# Reading a nanobody's interface with a PemK/MazF toxin

A loop isoleucine, touched by two of the nanobody's binding loops (CDRs), marks this site on the target, a type II toxin-antitoxin system PemK/MazF family toxin from Actinomycetes. Every structure and change in binding here is computed, not measured.

Target: MRRGEIWTVLADGYARKPRPVVVVQNDEIEGFDSTVVCLMISFTSDDMTTRVKVPPTAQNGLIKISWVMTEKILAVHTSALGQRIGILEDDVMRQVEKKLAHVLAL

Starting nanobody: EVQLLESGGGEVQPGGSLRLSCAASGFTSSNYAMSWYRQAPGKQREWVSTISDDGGTLYAESVKGRFTISRDNAKNTLYLQMSSLRAEDTAVYYCAKIREGIEFGPKRERFYDYWGQGTLVTVKP

Co-folded model of the target and the binder:
């Protein structure tokens, strides 16, 4: 997996829906069995300063307008990543990077 | 019982046009993302186009500008208008219904729970 890729994360339990995440870990960081991601949501709710709107495209593999939640940062074990859905456009990923810097006070 | 029945395939000259139909029954197709896939002889099945439940459309780069996906909700029918056809468009075309609750991954075949049997499109040399 590489930075900017969108993957599913399977929650435990058979009734759970797969959930999309975007990989935000620097590709230069290797040798770990986990990666750092931001959660995504696919509803049409309002602008929040920490969220980046993502229009659906064939490249990113989204079907509806979605948001990257830069305030929902977590490490996931690579075995918990399911299917690769697509990859964010460069301009969207740059917006995510700016929001992450803000969220982290960098 | 969910069923998807494709029709409208046939032989066509290069540069020609065809309109494929997919009659859906057993569910309301406008409540789901619906897709066209195709499989050329000896090749893996590949994604062609998706129409979302809100009417948004997505296309594979190889067909963008030449193919148009649409849906007639009153007839519960999905369409693929194909124009400027090329030899590489020769394939069996399938329509597919995305699983309940999935709103992403149109290129992932395992995200679709029902498939039609396909209709053959042949673009002559």
């Amino acid at each position: 997996m590489r930075r900017g890729e969108i993957w599913t994360v399977l929650a435990d339990g058979y009734a759970r829906k797969p959930r999309p995440v975007v990989v935000v870990q620097n590709d230069e960081i290797e040798g770990f069995d986990s990666t750092v991601v931001c959660l995504m949501i696919s509803f049409t709710s309002d602008d929040m300063t920490t969220r980046v709107k993502v229009p659906p495209t064939a490249q990113n593999g989204l079907i509806k307008i979605s948001w990257v939640m830069t305030e929902k940062i977590l490490a996931v074990h690579t075995s918990a990543l399911g299917q690769r859905i697509g990859i964010l456009e460069d301009d969207v990923m740059r917006q995510v990077e700016k929001k992450l810097a803000h969220v982290l006070a960098l | 019982e969910v069923q998807l029945l494709e029709s409208g395939g046939g032989e066509v000259q290069p540069g020609g046009s065809l309109r494929l139909s997919c009659a859906a029954s057993g569910f309301t197709s406008s409540n789901y993302a619906m897709s066209w896939y195709r499989q050329a002889p000896g090749k893996q099945r590949e994604w062609v186009s998706t129409i979302s439940d809100d009417g948004g459309t997505l296309y594979a780069e190889s067909v963008k500008g030449r193919f148009t996906i649409s849906r007639d909700n009153a007839k519960n029918t999905l369409y693929l208008q194909m124009s400027s056809l090329r030899a590489e468009d020769t394939a069996v075309y399938y329509c597919a219904k995305i699983r309940e609750g999935i709103e992403f991954g149109p290129k992932r075949e395992r995200f679709y729970d029902y498939w039609g049997q396909g209709t053959l499109v042949t673009v002559k040399p």

Numbering runs sequentially along each chain, not by an antibody scheme. Each variant is made from the best design so far, called the template, and compared with it.

## 1. A33W

Q: The binder's Ala33, in CDR1, rests on target Ile63. Does A33W give the target a stronger partner?

A: No, a far weaker one is predicted, with no reliable placement. Tryptophan is probably too bulky here.

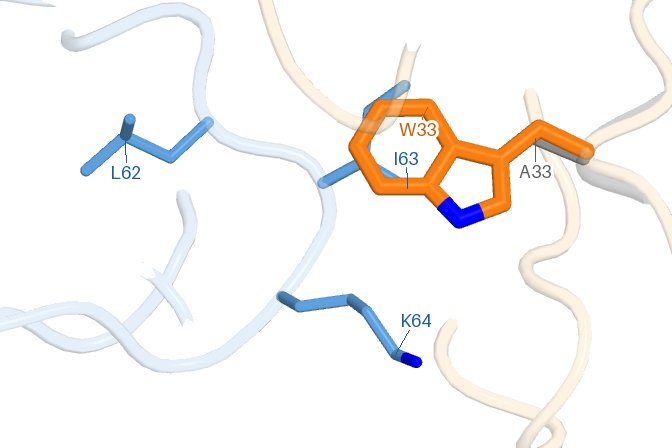
A33W overlaid on the template's pose, with the old side chain gray, the new one orange and target Leu62, Ile63 and Lys64 blue. Dashes in these pictures mark polar contacts in a single prediction; the description keeps to bonds found in a majority of the models.

## 2. D53Y+F104K

Q: In CDR2, Asp53 forms a salt bridge with target Lys64; in CDR3, Phe104 nestles among target Thr8, Pro18, Pro20, Leu62 and Ile85. Which binds more strongly, D53Y+F104K or the template?

A: The template, by a wide predicted margin. Losing the charge pair or putting lysine in a largely nonpolar pocket could each be responsible.

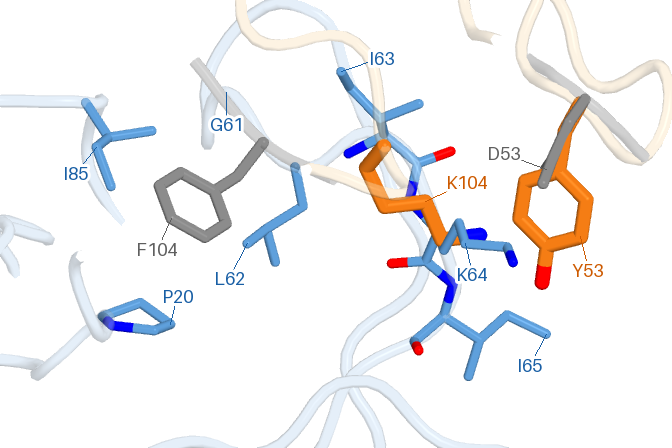
D53Y+F104K overlaid on the template's pose, near target Pro20, Leu62, Lys64 and Ile85.

## 3. P106S+F111P

Q: In CDR3, Pro106 lies against target Gly61 and Ile63, and Phe111 against target Gln83. True or false: P106S+F111P boosts affinity?

A: False; predicted affinity falls steeply. Both swaps remove nonpolar surface and may reshape the loop, so neither can be singled out.

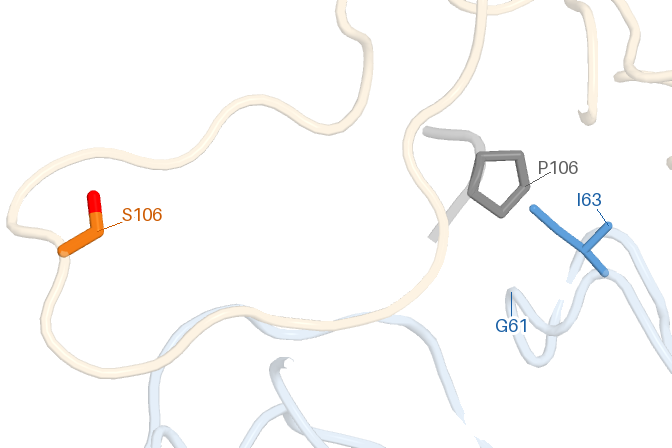
P106S overlaid on the template's pose, beside target Gly61 and Ile63.

## 4. F111R

Q: Binder Phe111 touches target Gln83. Is binding up, down or flat after F111R alone?

A: Far down in the prediction. A flexible, charged chain probably cannot replace the ring's packing.

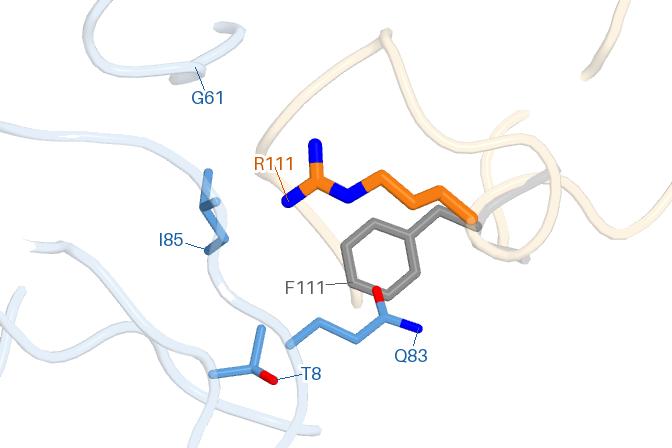
F111R with target Thr8, Gly61, Gln83 and Ile85.

## 5. D53N

Q: Binder Asp53 pairs with target Lys64. Is D53N an improvement or a regression?

A: A large predicted regression. Asparagine keeps roughly the shape but drops the charge, suggesting that the salt bridge matters.

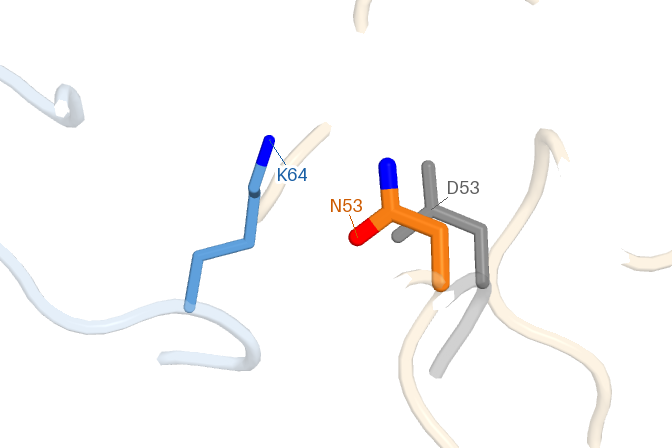
D53N beside target Lys64.

## 6. F111Y

Q: Binder Phe111 leans on target Gln83. Does F111Y make a stronger partner?

A: No, the model gives a much weaker one. Even an added hydroxyl seems unwelcome, which the glutamine contact alone does not explain.

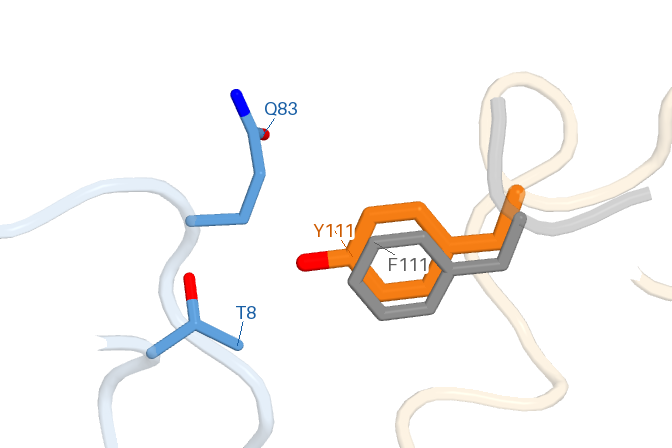
F111Y with target Thr8 and Gln83.

## 7. F104I

Q: Binder Phe104 occupies the pocket around target Pro20 and Leu62. How does F104I rank against the template?

A: The template is predicted to bind far more strongly. Isoleucine is also hydrophobic, so the pocket seems to need the ring's size and flatness.

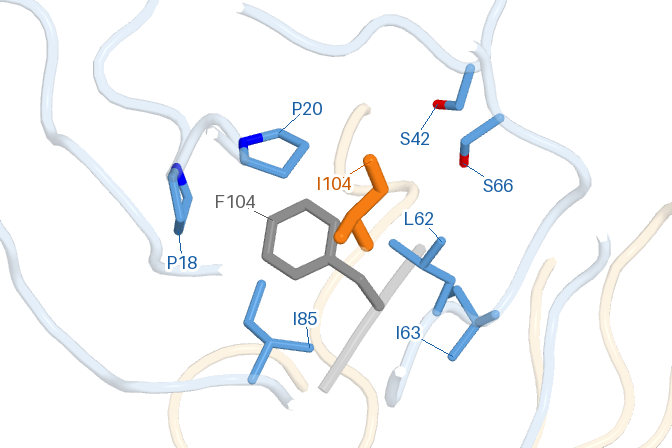
F104I among target Pro18, Pro20, Leu62 and Ile85.

## 8. L58S

Q: In CDR2, Leu58 covers target Pro56 and Thr57. True or false: L58S raises affinity?

A: False; computed affinity drops sharply. Small, polar serine probably leaves this patch uncovered.

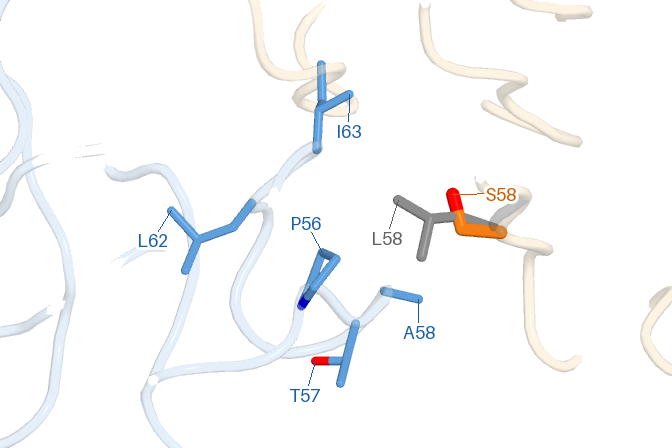
L58S overlaid on the template's pose, near target Pro56, Thr57 and Ile63.

## 9. P106W

Q: Binder Pro106 meets target Gly61 and Ile63. Up, down or flat: binding after P106W?

A: Down, by a large predicted amount. Tryptophan may crowd the target loop where the two backbones meet.

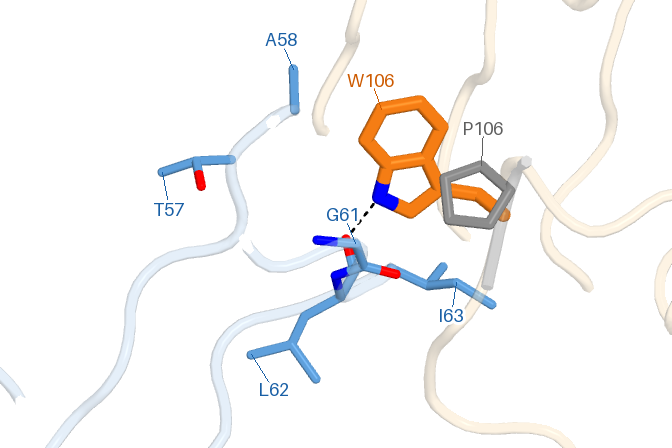
P106W with target Gly61, Leu62 and Ile63.

## 10. P106V

Q: P106V puts a compact side chain at that same contact with target Gly61 and Ile63. Improvement or regression?

A: A severe regression in modelled binding. Since valine is close to proline in size, the ring's shape or backbone restraint probably matters.

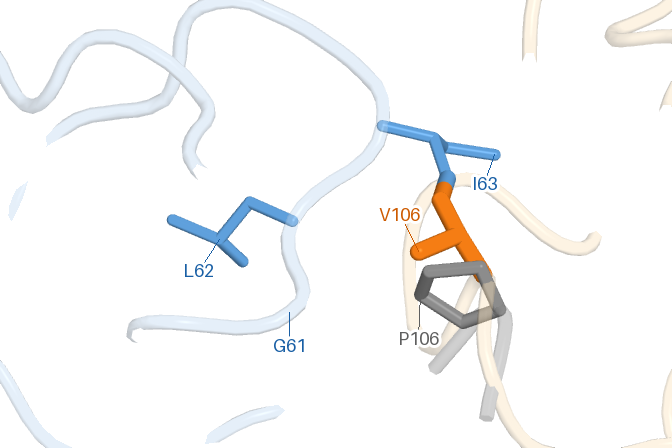
P106V beside target Gly61, Leu62 and Ile63.

## 11. G56T

Q: In CDR2, Gly56 has no consistent contact with the target. Does G56T give a stronger partner?

A: Yes, a stronger one is predicted, and it becomes the template. Thr56 grazes target Pro56 and Ile63. Binder Ser52 gains a hydrogen bond to the Ile63 backbone, and binder Leu58 reaches that residue while Ala33 loses touch with it. The benefit may come from this resettling of CDR2.

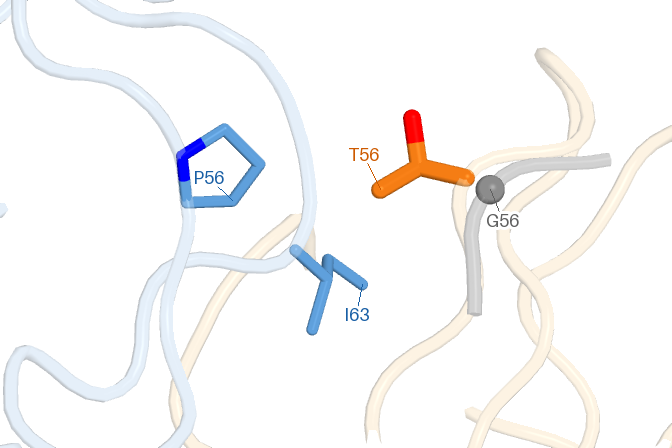
G56T near target Pro56 and Ile63.

## 12. S52W

Q: Binder Ser52 sits against target Ile63 and hydrogen-bonds to its backbone. Which binds more strongly, S52W or the template?

A: The template, by far, in the prediction. Tryptophan removes the bonding hydroxyl and probably lacks room.

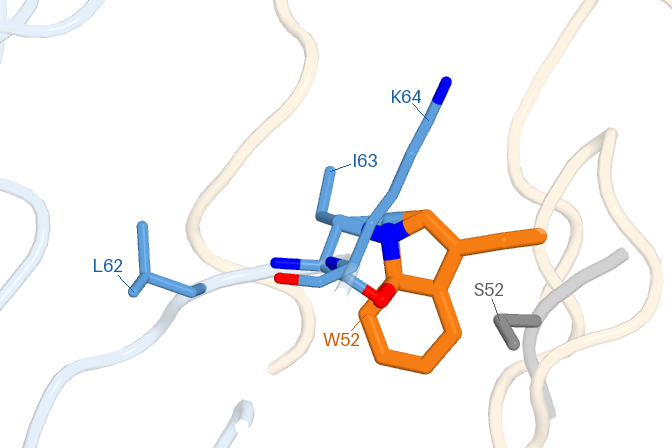
S52W with target Leu62, Ile63 and Lys64.

## 13. E103D

Q: In CDR3, Glu103 hydrogen-bonds to target Ser42 and lies along target Lys64, forming a salt bridge. True or false: E103D boosts affinity?

A: True, predicted affinity rises, and the swap is kept. Asp103 retains the Ser42 bond and touches target Ile63 and Lys64 without the salt bridge. Fit may count for more than charge pairing here.

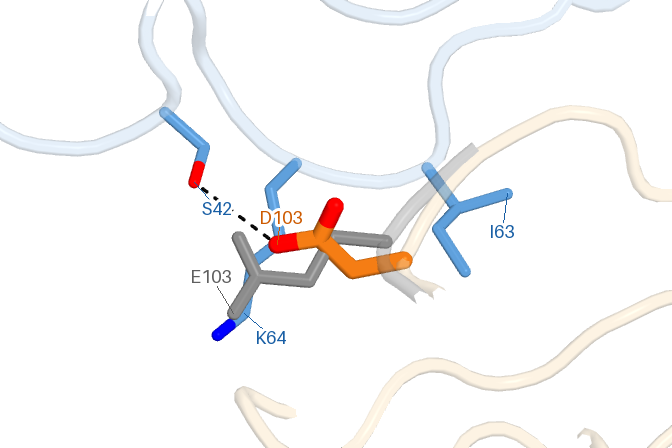
E103D with target Ser42, Ile63 and Lys64.

## 14. G101L

Q: In CDR3, Gly101 just brushes target Lys17. Is binding up, down or flat after G101L?

A: Sharply down, as computed. So light a contact does not explain this; the loop may need glycine's flexibility.

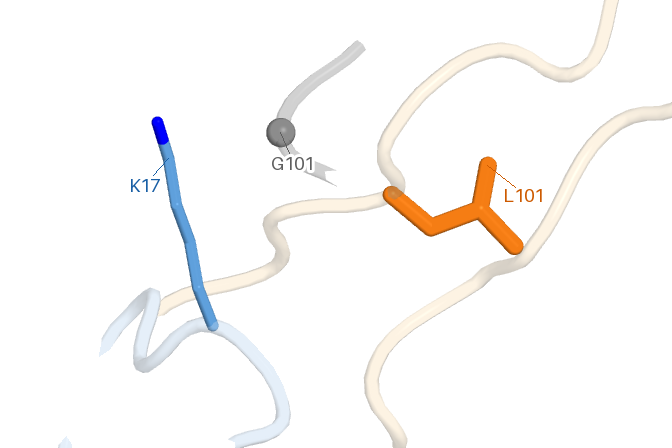
G101L overlaid on the template's pose, near target Lys17.

## 15. R108N+R110S

Q: In CDR3, Arg108 hydrogen-bonds to the backbone of target Arg84, and Arg110 rests on target Gln83. Is R108N+R110S an improvement or a regression?

A: A predicted improvement, and both swaps carry forward. Asn108 hydrogen-bonds to target Gln83, while Ser110 makes no lasting contact. The new bond or less positive charge near target Arg84 may help, but neither swap is tested alone.

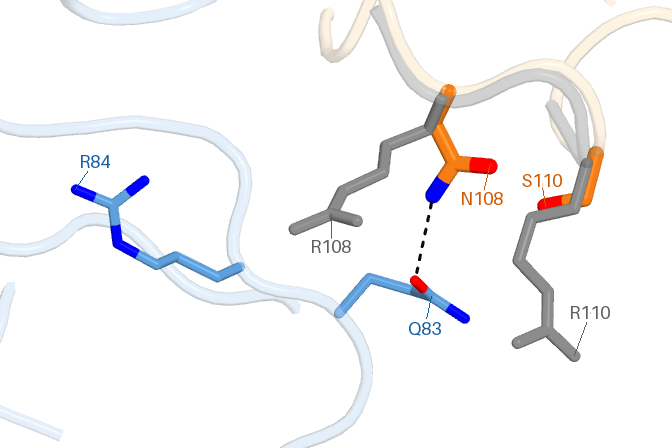
R108N+R110S with target Gln83 and Arg84.

## 16. N108L

Q: Binder Asn108 hydrogen-bonds to target Gln83. Does N108L make a stronger partner?

A: No, a roughly equivalent one is predicted, so Asn108 stays. Leu108 settles against Gln83, while binder Phe111 loses its contact there. Packing may offset the missing bond.

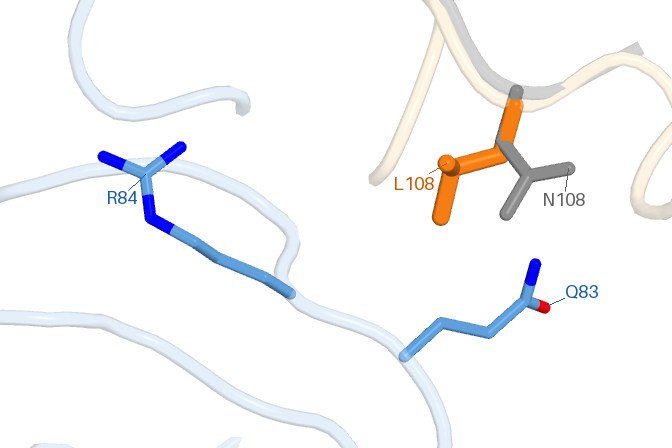
N108L beside target Gln83 and Arg84.

## 17. D103Y

Q: Binder Asp103 hydrogen-bonds to target Ser42, touches Ile63 and Lys64, and here also bonds backbone to backbone with Ile63. Which binds more strongly, D103Y or the template?

A: The variant is predicted to be stronger and becomes the template. Tyr103 keeps the backbone bond and spreads over target Pro20, Ile41, Ser42 and Lys64. This broader packing apparently outweighs losing both the Ser42 hydrogen bond and one from binder Lys107 to the backbone of target Ala58.

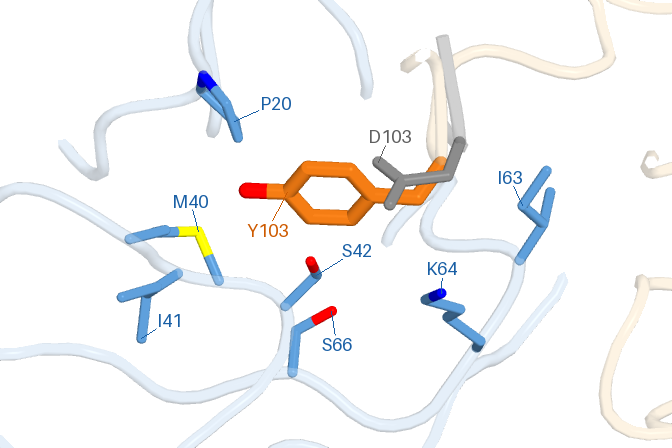
D103Y among target Pro20, Ile41, Ser42 and Lys64.

## 18. Y103L

Q: Binder Tyr103 spans target Pro20, Ile41, Ser42 and Lys64. True or false: Y103L raises affinity?

A: False; modelled affinity goes down. Leu103 keeps the backbone bond and the Ser42 and Lys64 contacts but misses Pro20 and Ile41, suggesting that the ring's reach is useful.

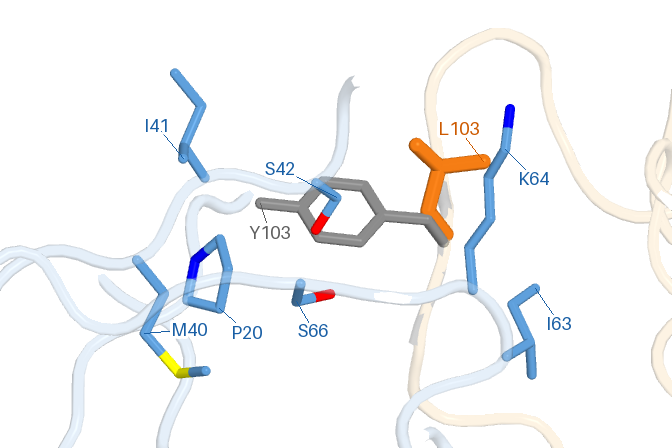
Y103L among target Pro20, Ile41, Ser42 and Lys64.

## 19. L58E

Q: Binder Leu58 now lies against target Thr57 and Ile63. Is L58E an improvement or a regression?

A: A large predicted regression. As with serine, a polar side chain seems a poor substitute for leucine's hydrophobic surface.

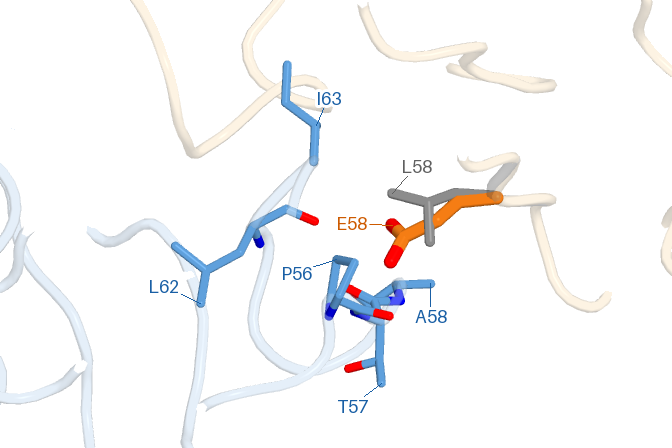
L58E overlaid on the template's pose, near target Pro56, Thr57 and Ile63.

## What the target wants

The best design carries G56T+E103Y+R108N+R110S and is predicted to bind far better than the start, with a confidently modelled interface. By contrast, none of the variants ranked far weaker docks reliably, so their explanations are inferred from the template's contacts.

Final nanobody: EVQLLESGGGEVQPGGSLRLSCAASGFTSSNYAMSWYRQAPGKQREWVSTISDDGTTLYAESVKGRFTISRDNAKNTLYLQMSSLRAEDTAVYYCAKIREGIYFGPKNESFYDYWGQGTLVTVKP

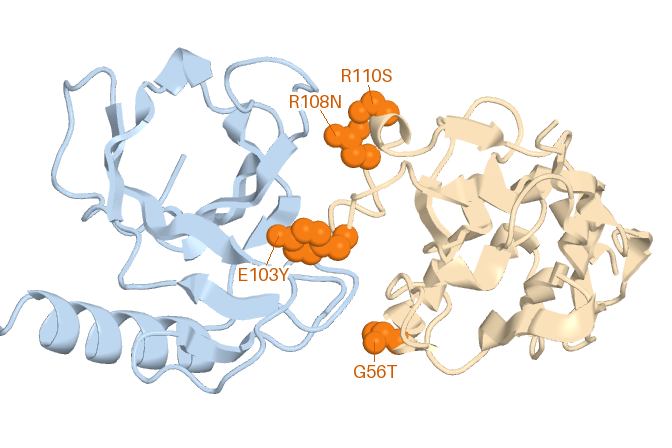
The final complex, with the target pale blue, the binder pale orange and side chains that differ from the start as orange spheres.

In CDR3, the predictions favor aromatic packing: Phe104 in the pocket around target Pro20 and Leu62, Tyr103 reaching target Pro20 and Ile41, and Phe111, which ends up against target Thr8 and Pro18. Binder Tyr103 and Gly105 bond backbone to backbone with target Ile63 and Gly61, and the loop fares best retaining Gly101 and Pro106. Binder position 108 accepts asparagine or leucine.

Around target Ile63, they favor a binder with small residues at 33 and 52, threonine at 56, hydrophobic leucine at 58 and a negative charge at 53 facing target Lys64. They disfavor bulk at binder positions 33, 52 and 101, polar side chains at 58, a neutral residue at 53, and even modest replacements for Phe104, Pro106 or Phe111.